# Swapping residues in a minibinder against adenylate kinase

The binder covers a surface of bacterial adenylate kinase made mostly of helices and loops, where nonpolar side chains lie among glycines and charged groups.

Target sequence: MRVIFLGPPGAGKGTQARRAAARWGVPWIATGDMLRGAVAAGSPLGRRAKAFVERGELVPDEVVIDLVAERLDRDDARKGFLLDGFPRTLAQAEALERLLAERGVALDRVLDFEVGEEELVRRLAGRRICGRCGACYHVHSSPPQAEGRCDRCEGALVQREDDRPDTVRRRLQVYRAATRPLVEHYRVQGLLEMVPGEGTVEEVFQAVLAAAEGGR

Starting binder, 67 residues: QRIRYSDLSAREKRRFRNLFRFFKINFGGEFFEQFEGDNYSDDDYDRFLDYMMDEMGEDELLRYLRN

Co-folded model of the target and the binder:
């Protein structure tokens, strides 16, 4: 099984990716898998990325593709994988297709997680930070013991400007517009399946299995 | 026992912040989607430290930061 997960921030992709990867017996390949390649001092790939890593800068797509290719060439990824966080552009999607074709394999599915705007706003706008000590909370996933109060110093919890509902809605609109070419690319190829991302973790997981394993 | 961001030297902190920025802007994924904007607290960096130590180990991370 060779699958990509797409979806906006807060869609719950990571929770589902862990379970789906375990079910399919494939690695969940995320940003962490690229960390070793980027920080390895002696590797050819680490040398190409070094200046960009040291400055915290955007790299050319070809460097990102080479990091992904190095990870995909490991033995545990030969039977399949679940990609999260890549591709992010149409150019990267096309380069991935070439990379896979050179290896005699292809993607099975691209799963696009659907979550309603109000639900995404609620998930993203739930972050809280202590105005005194900087400790972070989420009203849903990691709430404080006493509502509105920091567990460490009892300071008041505040919402960041970037987490306000109106700001979150604008960011979601920008995300959807920026990813439209990528989503359409996979839709035209018949690889795209929509996953309803609202519901319990188990309900969403069953939808993931139906989308990835069904109809093909 | 886990190292905290406040334990890092000024040079180590600078390298660590650049590493965080590098991964946030070049890669997506569920972990980095929780971080918006360009302003981060020490707690944000501690979450990234924990993430990196889980992915690559403390010794390898510190070897990079100190190199």
């Amino acid at each position: 099984m060779r699958v990509i997960f797409l979806g906006p921030p807060g869609a719950g992709k990571g929770t589902q990716a862990r379970r789906a990867a375990a079910r399919w017996g494939v690695p969940w390949i995320a940003t962490g898998d690229m960390l070793r390649g980027a920080v390895a001092a002696g590797s050819p790939l680490g040398r190409r990325a070094k200046a960009f890593v040291e400055r915290g800068e955007l790299v050319p797509d070809e460097v990102v593709i080479d990091l992904v290719a190095e990870r995909l060439d490991r033995d545990d990824a030969r039977k399949g994988f679940l990609l999260d966080g890549f591709p992010r552009t149409l150019a990267q999607a096309e380069a991935l297709e070439r990379l896979l074709a050179e290896r005699g394999v292809a993607l099975d599915r691209v799963l696009d997680f659907e979550v309603g705007e109000e639900e995404l706003v609620r998930r993203l706008a739930g972050r809280r930070i202590c105005g005194r000590c900087g400790a972070c909370y989420h009203v849903h996933s990691s709430p404080p013991q006493a509502e509105g109060r920091c567990d460490r110093c009892e300071g008041a919890l505040v919402q960041r400007e970037d987490d306000r509902p109106d700001t979150v809605r604008r960011r979601l609109q920008v995300y959807r517009a920026a990813t439209r070419p990528l989503v359409e690319h996979y839709r035209v190829q018949g690889l795209l399946e929509m996953v309803p991302g609202e519901g319990t973790v188990e309900e969403v997981f069953q939808a993931v299995l139906a989308a990835a394993e069904g109809g093909r | 026992q886990r190292i905290r961001y406040s334990d890092l030297s000024a040079r180590e902190k600078r390298r660590f912040r650049n590493l965080f920025r590098f991964f946030k802007i070049n890669f997506g994924g569920e972990f980095f989607e929780q971080f918006e904007g360009d302003n981060y607290s020490d707690d944000d960096y501690d979450r990234f430290l924990d993430y990196m130590m889980d992915e690559m180990g403390e010794d390898e991370l510190l070897r990079y930061l100190r190199n």

Every structure here is a computer prediction, and every effect reflects how the predicted interface is rated, with nothing measured. Each variant is made from and compared with the incumbent, the best design so far, and its swaps carry forward only if it takes over.

1. Q: Leu19Glu and Phe22Met alter helix 1 of the starting binder, which has no reliable placement on the target and so no assignable contacts. What do they do to the interaction? A: They are predicted to loosen it. The variant is also unplaced, so contacts offer no explanation, and this pair alone cannot show which swap is responsible.

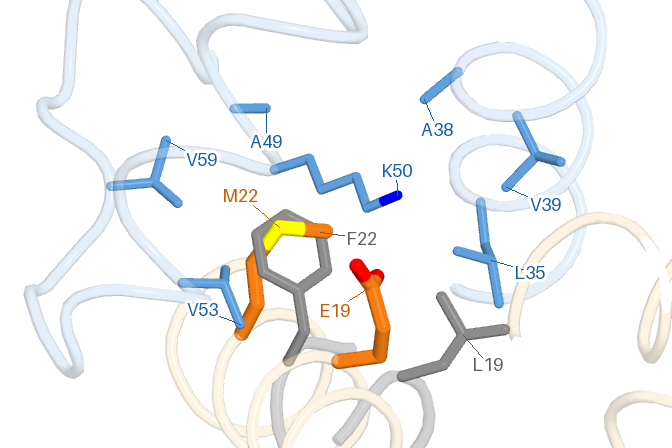
Leu19Glu and Phe22Met, with old side chains gray, new ones orange and target residues, including Leu35, Val53 and Val59, blue. Only one of the repeated predictions is pictured each time, with dashes for its possible hydrogen bonds; some don't hold up in repeat predictions, and the text doesn't count them.

2. Q: Asn26Leu replaces a polar helix 1 residue whose partners are likewise unknown. What is the predicted consequence for binding? A: Decline. The added nonpolar surface does not settle the binder onto the target, and the cause of the drop is unclear.

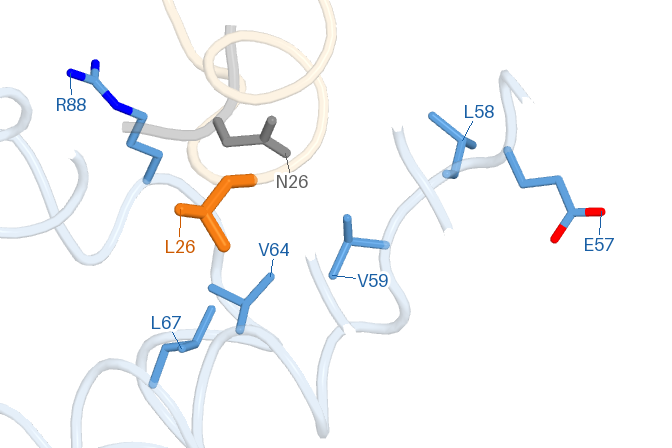
Asn26Leu near target Leu58, Val59 and Val64.

3. Q: Glu33Asp shortens an acidic loop residue, again without known contacts. Does it damage the interface? A: No, predicted binding holds about level. The charge is conserved, the placement remains uncertain, and the starting design stays the incumbent.

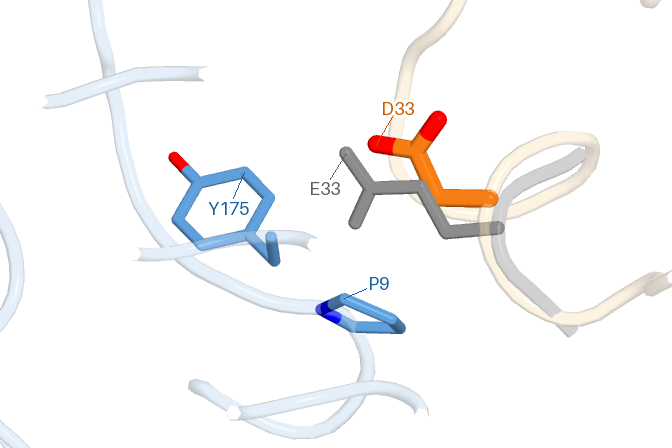
Glu33Asp near target Pro9 and Tyr175, with the old binder overlaid on the new pose.

4. Q: Phe22Met alone replaces the helix 1 phenylalanine, which has no defined partners. True or false: the binder no longer binds as well as the incumbent. A: False; it is predicted to bind better and takes over. The binder now has a definite placement, with Met22 against target Val59. A flexible side chain may fit this nonpolar spot better than a rigid ring. By inference, Leu19Glu is the liability in variant 1.

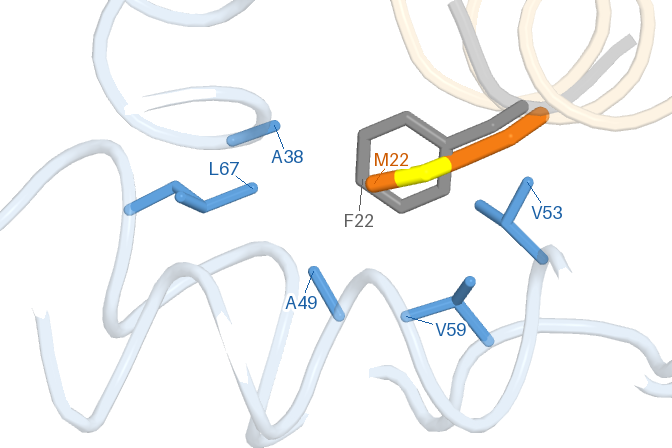
Phe22Met near target Val53 and Val59, with the old binder overlaid on the new pose.

5. Q: Arg47Gln replaces a helix 2 arginine that forms a salt bridge with target Asp162 and rests against the like-charged target Arg160. Does it improve complementarity? A: No, predicted binding worsens sharply. The binder loses its reliable placement. The salt bridge may help anchor this particular incumbent, though that need not hold in other sequences.

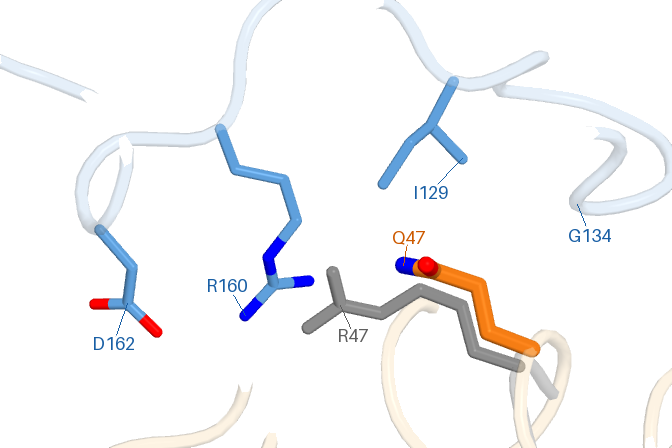
Arg47Gln near target Arg160 and Asp162.

6. Q: Arg47Pro removes the same arginine, while Tyr64Glu replaces a helix 3 ring lying against target Val39 and Lys50. What happens to the interaction? A: It is predicted to loosen greatly. No dependable placement remains. Proline could disrupt the helix and glutamate could spoil nonpolar packing, but their effects are not separated here.

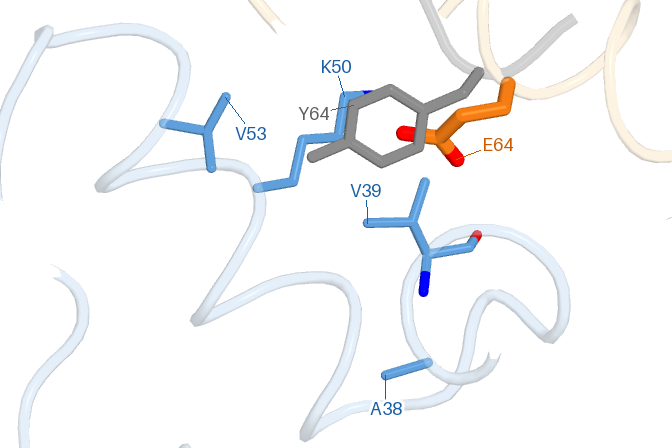
Tyr64Glu near target Val39 and Lys50.

7. Q: Gly28Gln and Gly29Asp add side chains to a binder loop. The backbone of Gly28 hydrogen-bonds to target Thr31 and Gly85, which Gly29 only grazes. What is the predicted effect on binding? A: None. Gln28 keeps the Gly85 bond, bonds to the backbone of target Gly7 and meets target Arg88, while Asp29 bonds to Thr31. These and other new contacts bring no clear gain, perhaps because glycine suits the loop's shape. The incumbent stays.

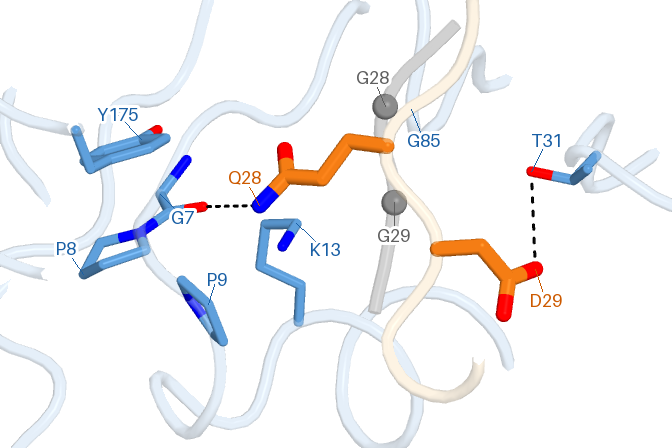
Gly28Gln and Gly29Asp near target Gly7, Thr31 and Gly85.

8. Q: Ile25Val trims a helix 1 residue that brushes target Leu58 and Arg88, and Met52Ala trims a helix 2 residue packed against target Leu35. Do they damage the interface? A: No, predicted binding benefits greatly, and both swaps carry forward. Val25 only skims Arg88, and Ala52 only skims Leu35. Less bulk may let neighboring residues seat better, but neither swap can be credited alone.

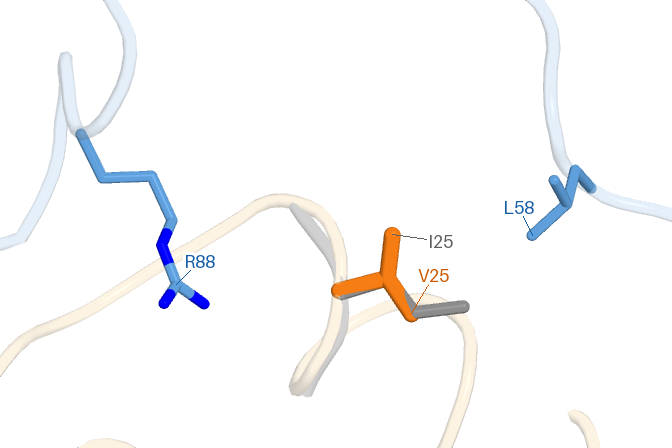
Ile25Val near target Leu58 and Arg88.

9. Q: Glu36Val replaces a loop residue that pairs with target Arg170 and leans on target Arg171, while Arg47Ala removes the partner of target Asp162 and Arg160. True or false: the variant binds less well than the incumbent. A: False; it is predicted to bind about as well, and the incumbent stays. Val36 still meets Arg171, while Ala47 makes no lasting contact. Either both salt bridges are dispensable here, or a gain at one position offsets a loss at the other.

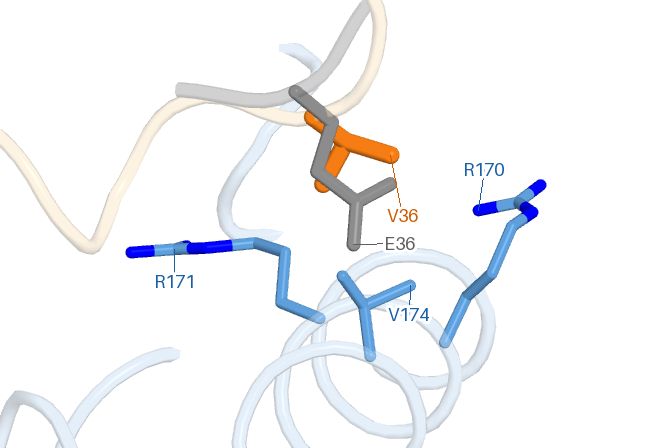
Glu36Val near target Arg170, Arg171 and Val174.

10. Q: Glu36Pro replaces that same partner of target Arg170 and Arg171, and Met56Ile changes a helix 2 residue touching target Leu35, Arg36 and Val39. Do they improve complementarity? A: Yes, predicted binding improves, and both join the incumbent. Pro36 lightly touches Arg171 and Ile56 keeps methionine's partners, although some packing elsewhere is lost, including binder Leu19 against target Val53. A stiffer loop or a less mobile side chain may help, but the contacts do not explain the gain.

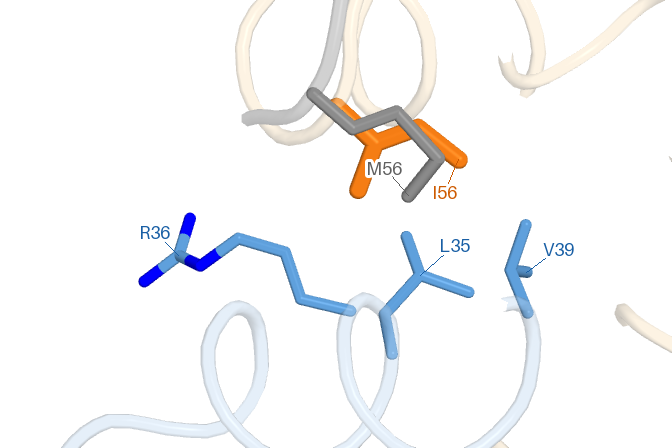
Met56Ile near target Leu35, Arg36 and Val39.

11. Q: Arg47Gln comes with Tyr64Phe. The arginine pairs with target Asp162 near target Arg127 and Arg160, and the tyrosine rests on target Val39 and Lys50, bonding to the latter through its backbone. What do the swaps do to the interaction? A: They are predicted to loosen it greatly. Gln47 only grazes target Ile129 and Arg160, while Phe64 keeps tyrosine's contacts and adds target Val53. The lost salt bridge and the lost hydroxyl may both contribute.

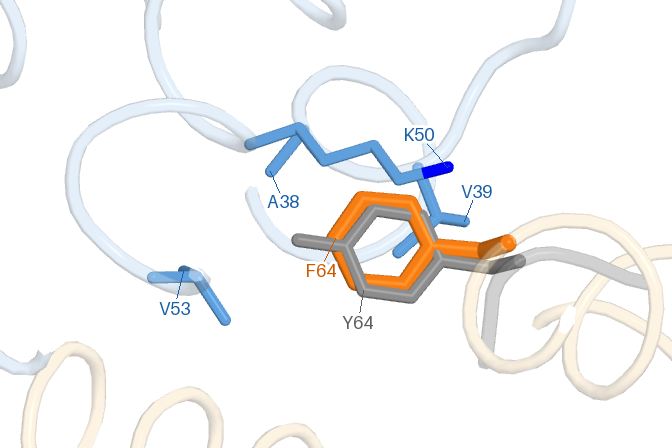
Tyr64Phe near target Val39, Lys50 and Val53.

12. Q: Arg47Met and Tyr64Phe replace the same partners of target Asp162 and of target Val39 and Lys50. What word describes the predicted consequence for binding? A: Decline, and a steep one. Met47 lies against target Ile129, and Phe64 reaches target Val53 but loses the backbone bond to Lys50. Binder Glu30 also lets go of target Pro9 and Gly10, and binder Glu33 of target Tyr175. A new salt bridge from binder Asp44 to target Arg160 apparently cannot compensate.

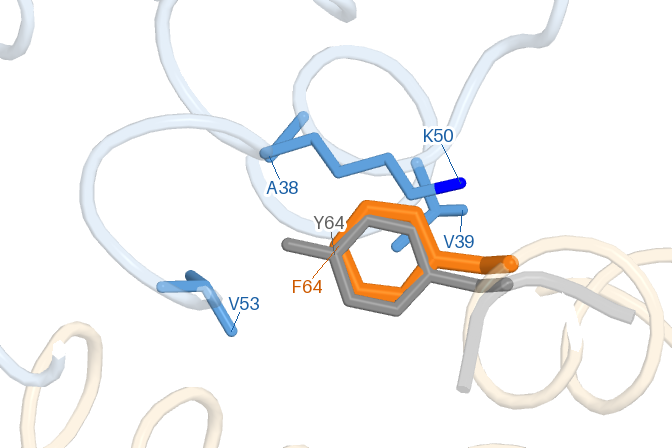
Tyr64Phe beside target Ala38, Val39, Lys50 and Val53.

13. Q: Tyr64Phe alone takes the hydroxyl off the ring that meets target Val39 and Lys50. Does it damage the interface? A: Yes, predicted binding suffers. Phe64 retains those contacts and adds target Val53, so they do not reveal why tyrosine is preferred. The drop is smaller than in variants 11 and 12, suggesting that their Arg47 swaps add to the harm.

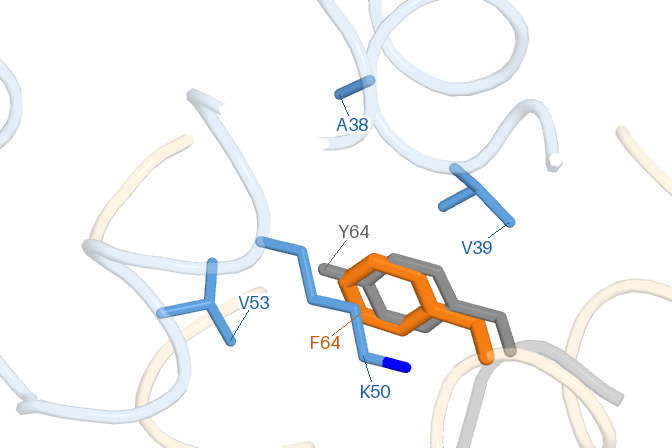
Tyr64Phe with target Ala38, Val39, Lys50 and Val53.

14. Q: Tyr64Gln puts a polar amide in place of the ring against target Val39 and Lys50. True or false: the binder no longer binds as well as the incumbent. A: True, it is predicted to bind far less well. Its placement becomes uncertain. Glutamine probably cannot match the broad face that a ring offers to valine and to lysine's hydrocarbon stem.

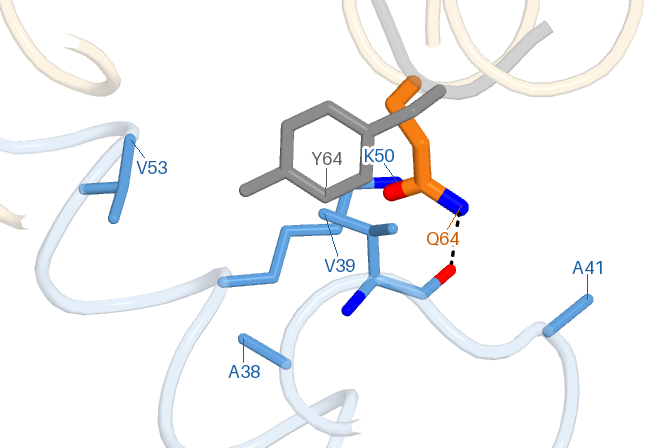
Tyr64Gln near target Val39, Ala41 and Lys50.

15. Q: Arg15Leu replaces a helix 1 arginine that forms a salt bridge with target Glu54 and sits close to target Lys50. Does it improve complementarity? A: Yes, predicted binding improves, and the variant becomes the incumbent. Leu15 nestles against target Val53 and Glu54. Nonpolar packing and relief from repulsion by Lys50 plausibly outweigh the lost salt bridge.

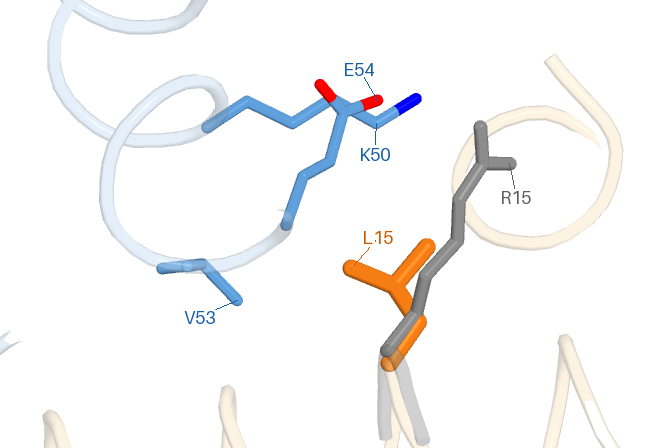
Arg15Leu near target Lys50, Val53 and Glu54.

16. Q: Asn18His changes a helix 1 residue that touches target Val53 and hydrogen-bonds to its backbone, while Tyr64Gln removes the ring from target Val39 and Lys50. What happens to the interaction? A: It is predicted to loosen greatly. His18 keeps asparagine's contacts and adds target Gly56, and Gln64 hydrogen-bonds to Val39 and Lys50, while binder Tyr51 leaves target Leu35. Given variant 14, the missing ring is the likely cause, and histidine's own effect is unknown.

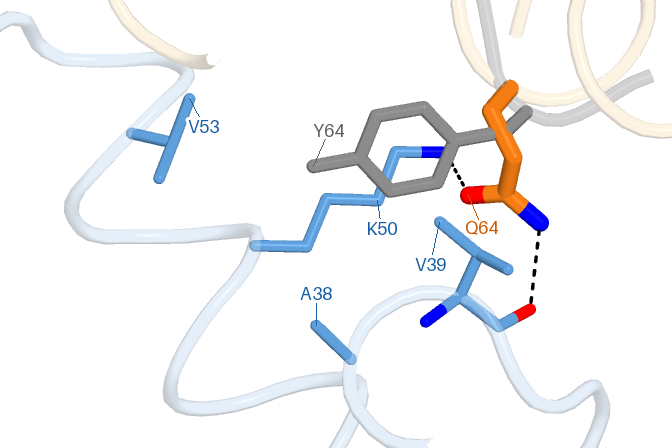
Tyr64Gln near target Val39, Lys50 and Val53.

The best design overall is variant 15, which carries Arg15Leu, Phe22Met, Ile25Val, Glu36Pro, Met52Ala and Met56Ile. It has a confidently modelled interface and is predicted to bind far better than the start.

Final sequence: QRIRYSDLSAREKRLFRNLFRMFKVNFGGEFFEQFPGDNYSDDDYDRFLDYAMDEIGEDELLRYLRN

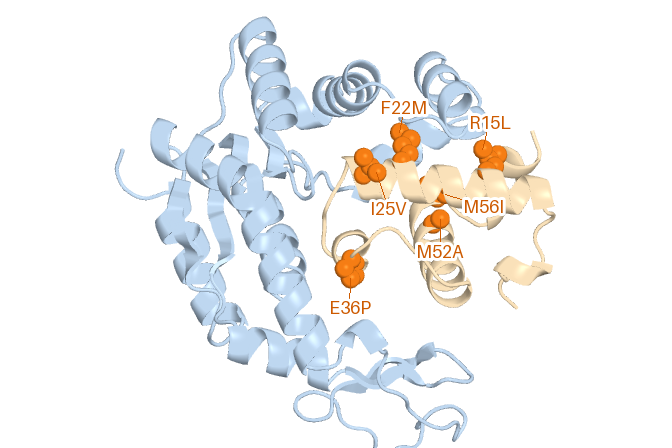
The final complex, with the target pale blue, the binder pale orange and side chains that differ from the start as orange spheres.

The predictions favor nonpolar cover for the target's helices and nearby loops: binder Leu15 and a flexible Met22 around target Val53, Leu19 on target Leu35, and Tyr64 on target Val39 and Lys50. Binder Phe23 and Phe27 also pack around target Thr31 and Met34, though neither is tested. Small side chains at binder positions 25 and 52 are favored as a pair, as are Pro36 and Ile56. Among polar contacts, binder Gly28 bonds to target Thr31 and Gly85, and binder Arg47 pairs with target Asp162. Arginine is the safest choice at 47, although alanine is tolerated alongside Glu36Val.

On the binder, the predictions disfavor glutamine and probably methionine at 47, leucine at 26 in the starting sequence, probably glutamate at 19, and every tested replacement of Tyr64, even phenylalanine. Extra contacts alone are a poor guide to predicted binding on this surface.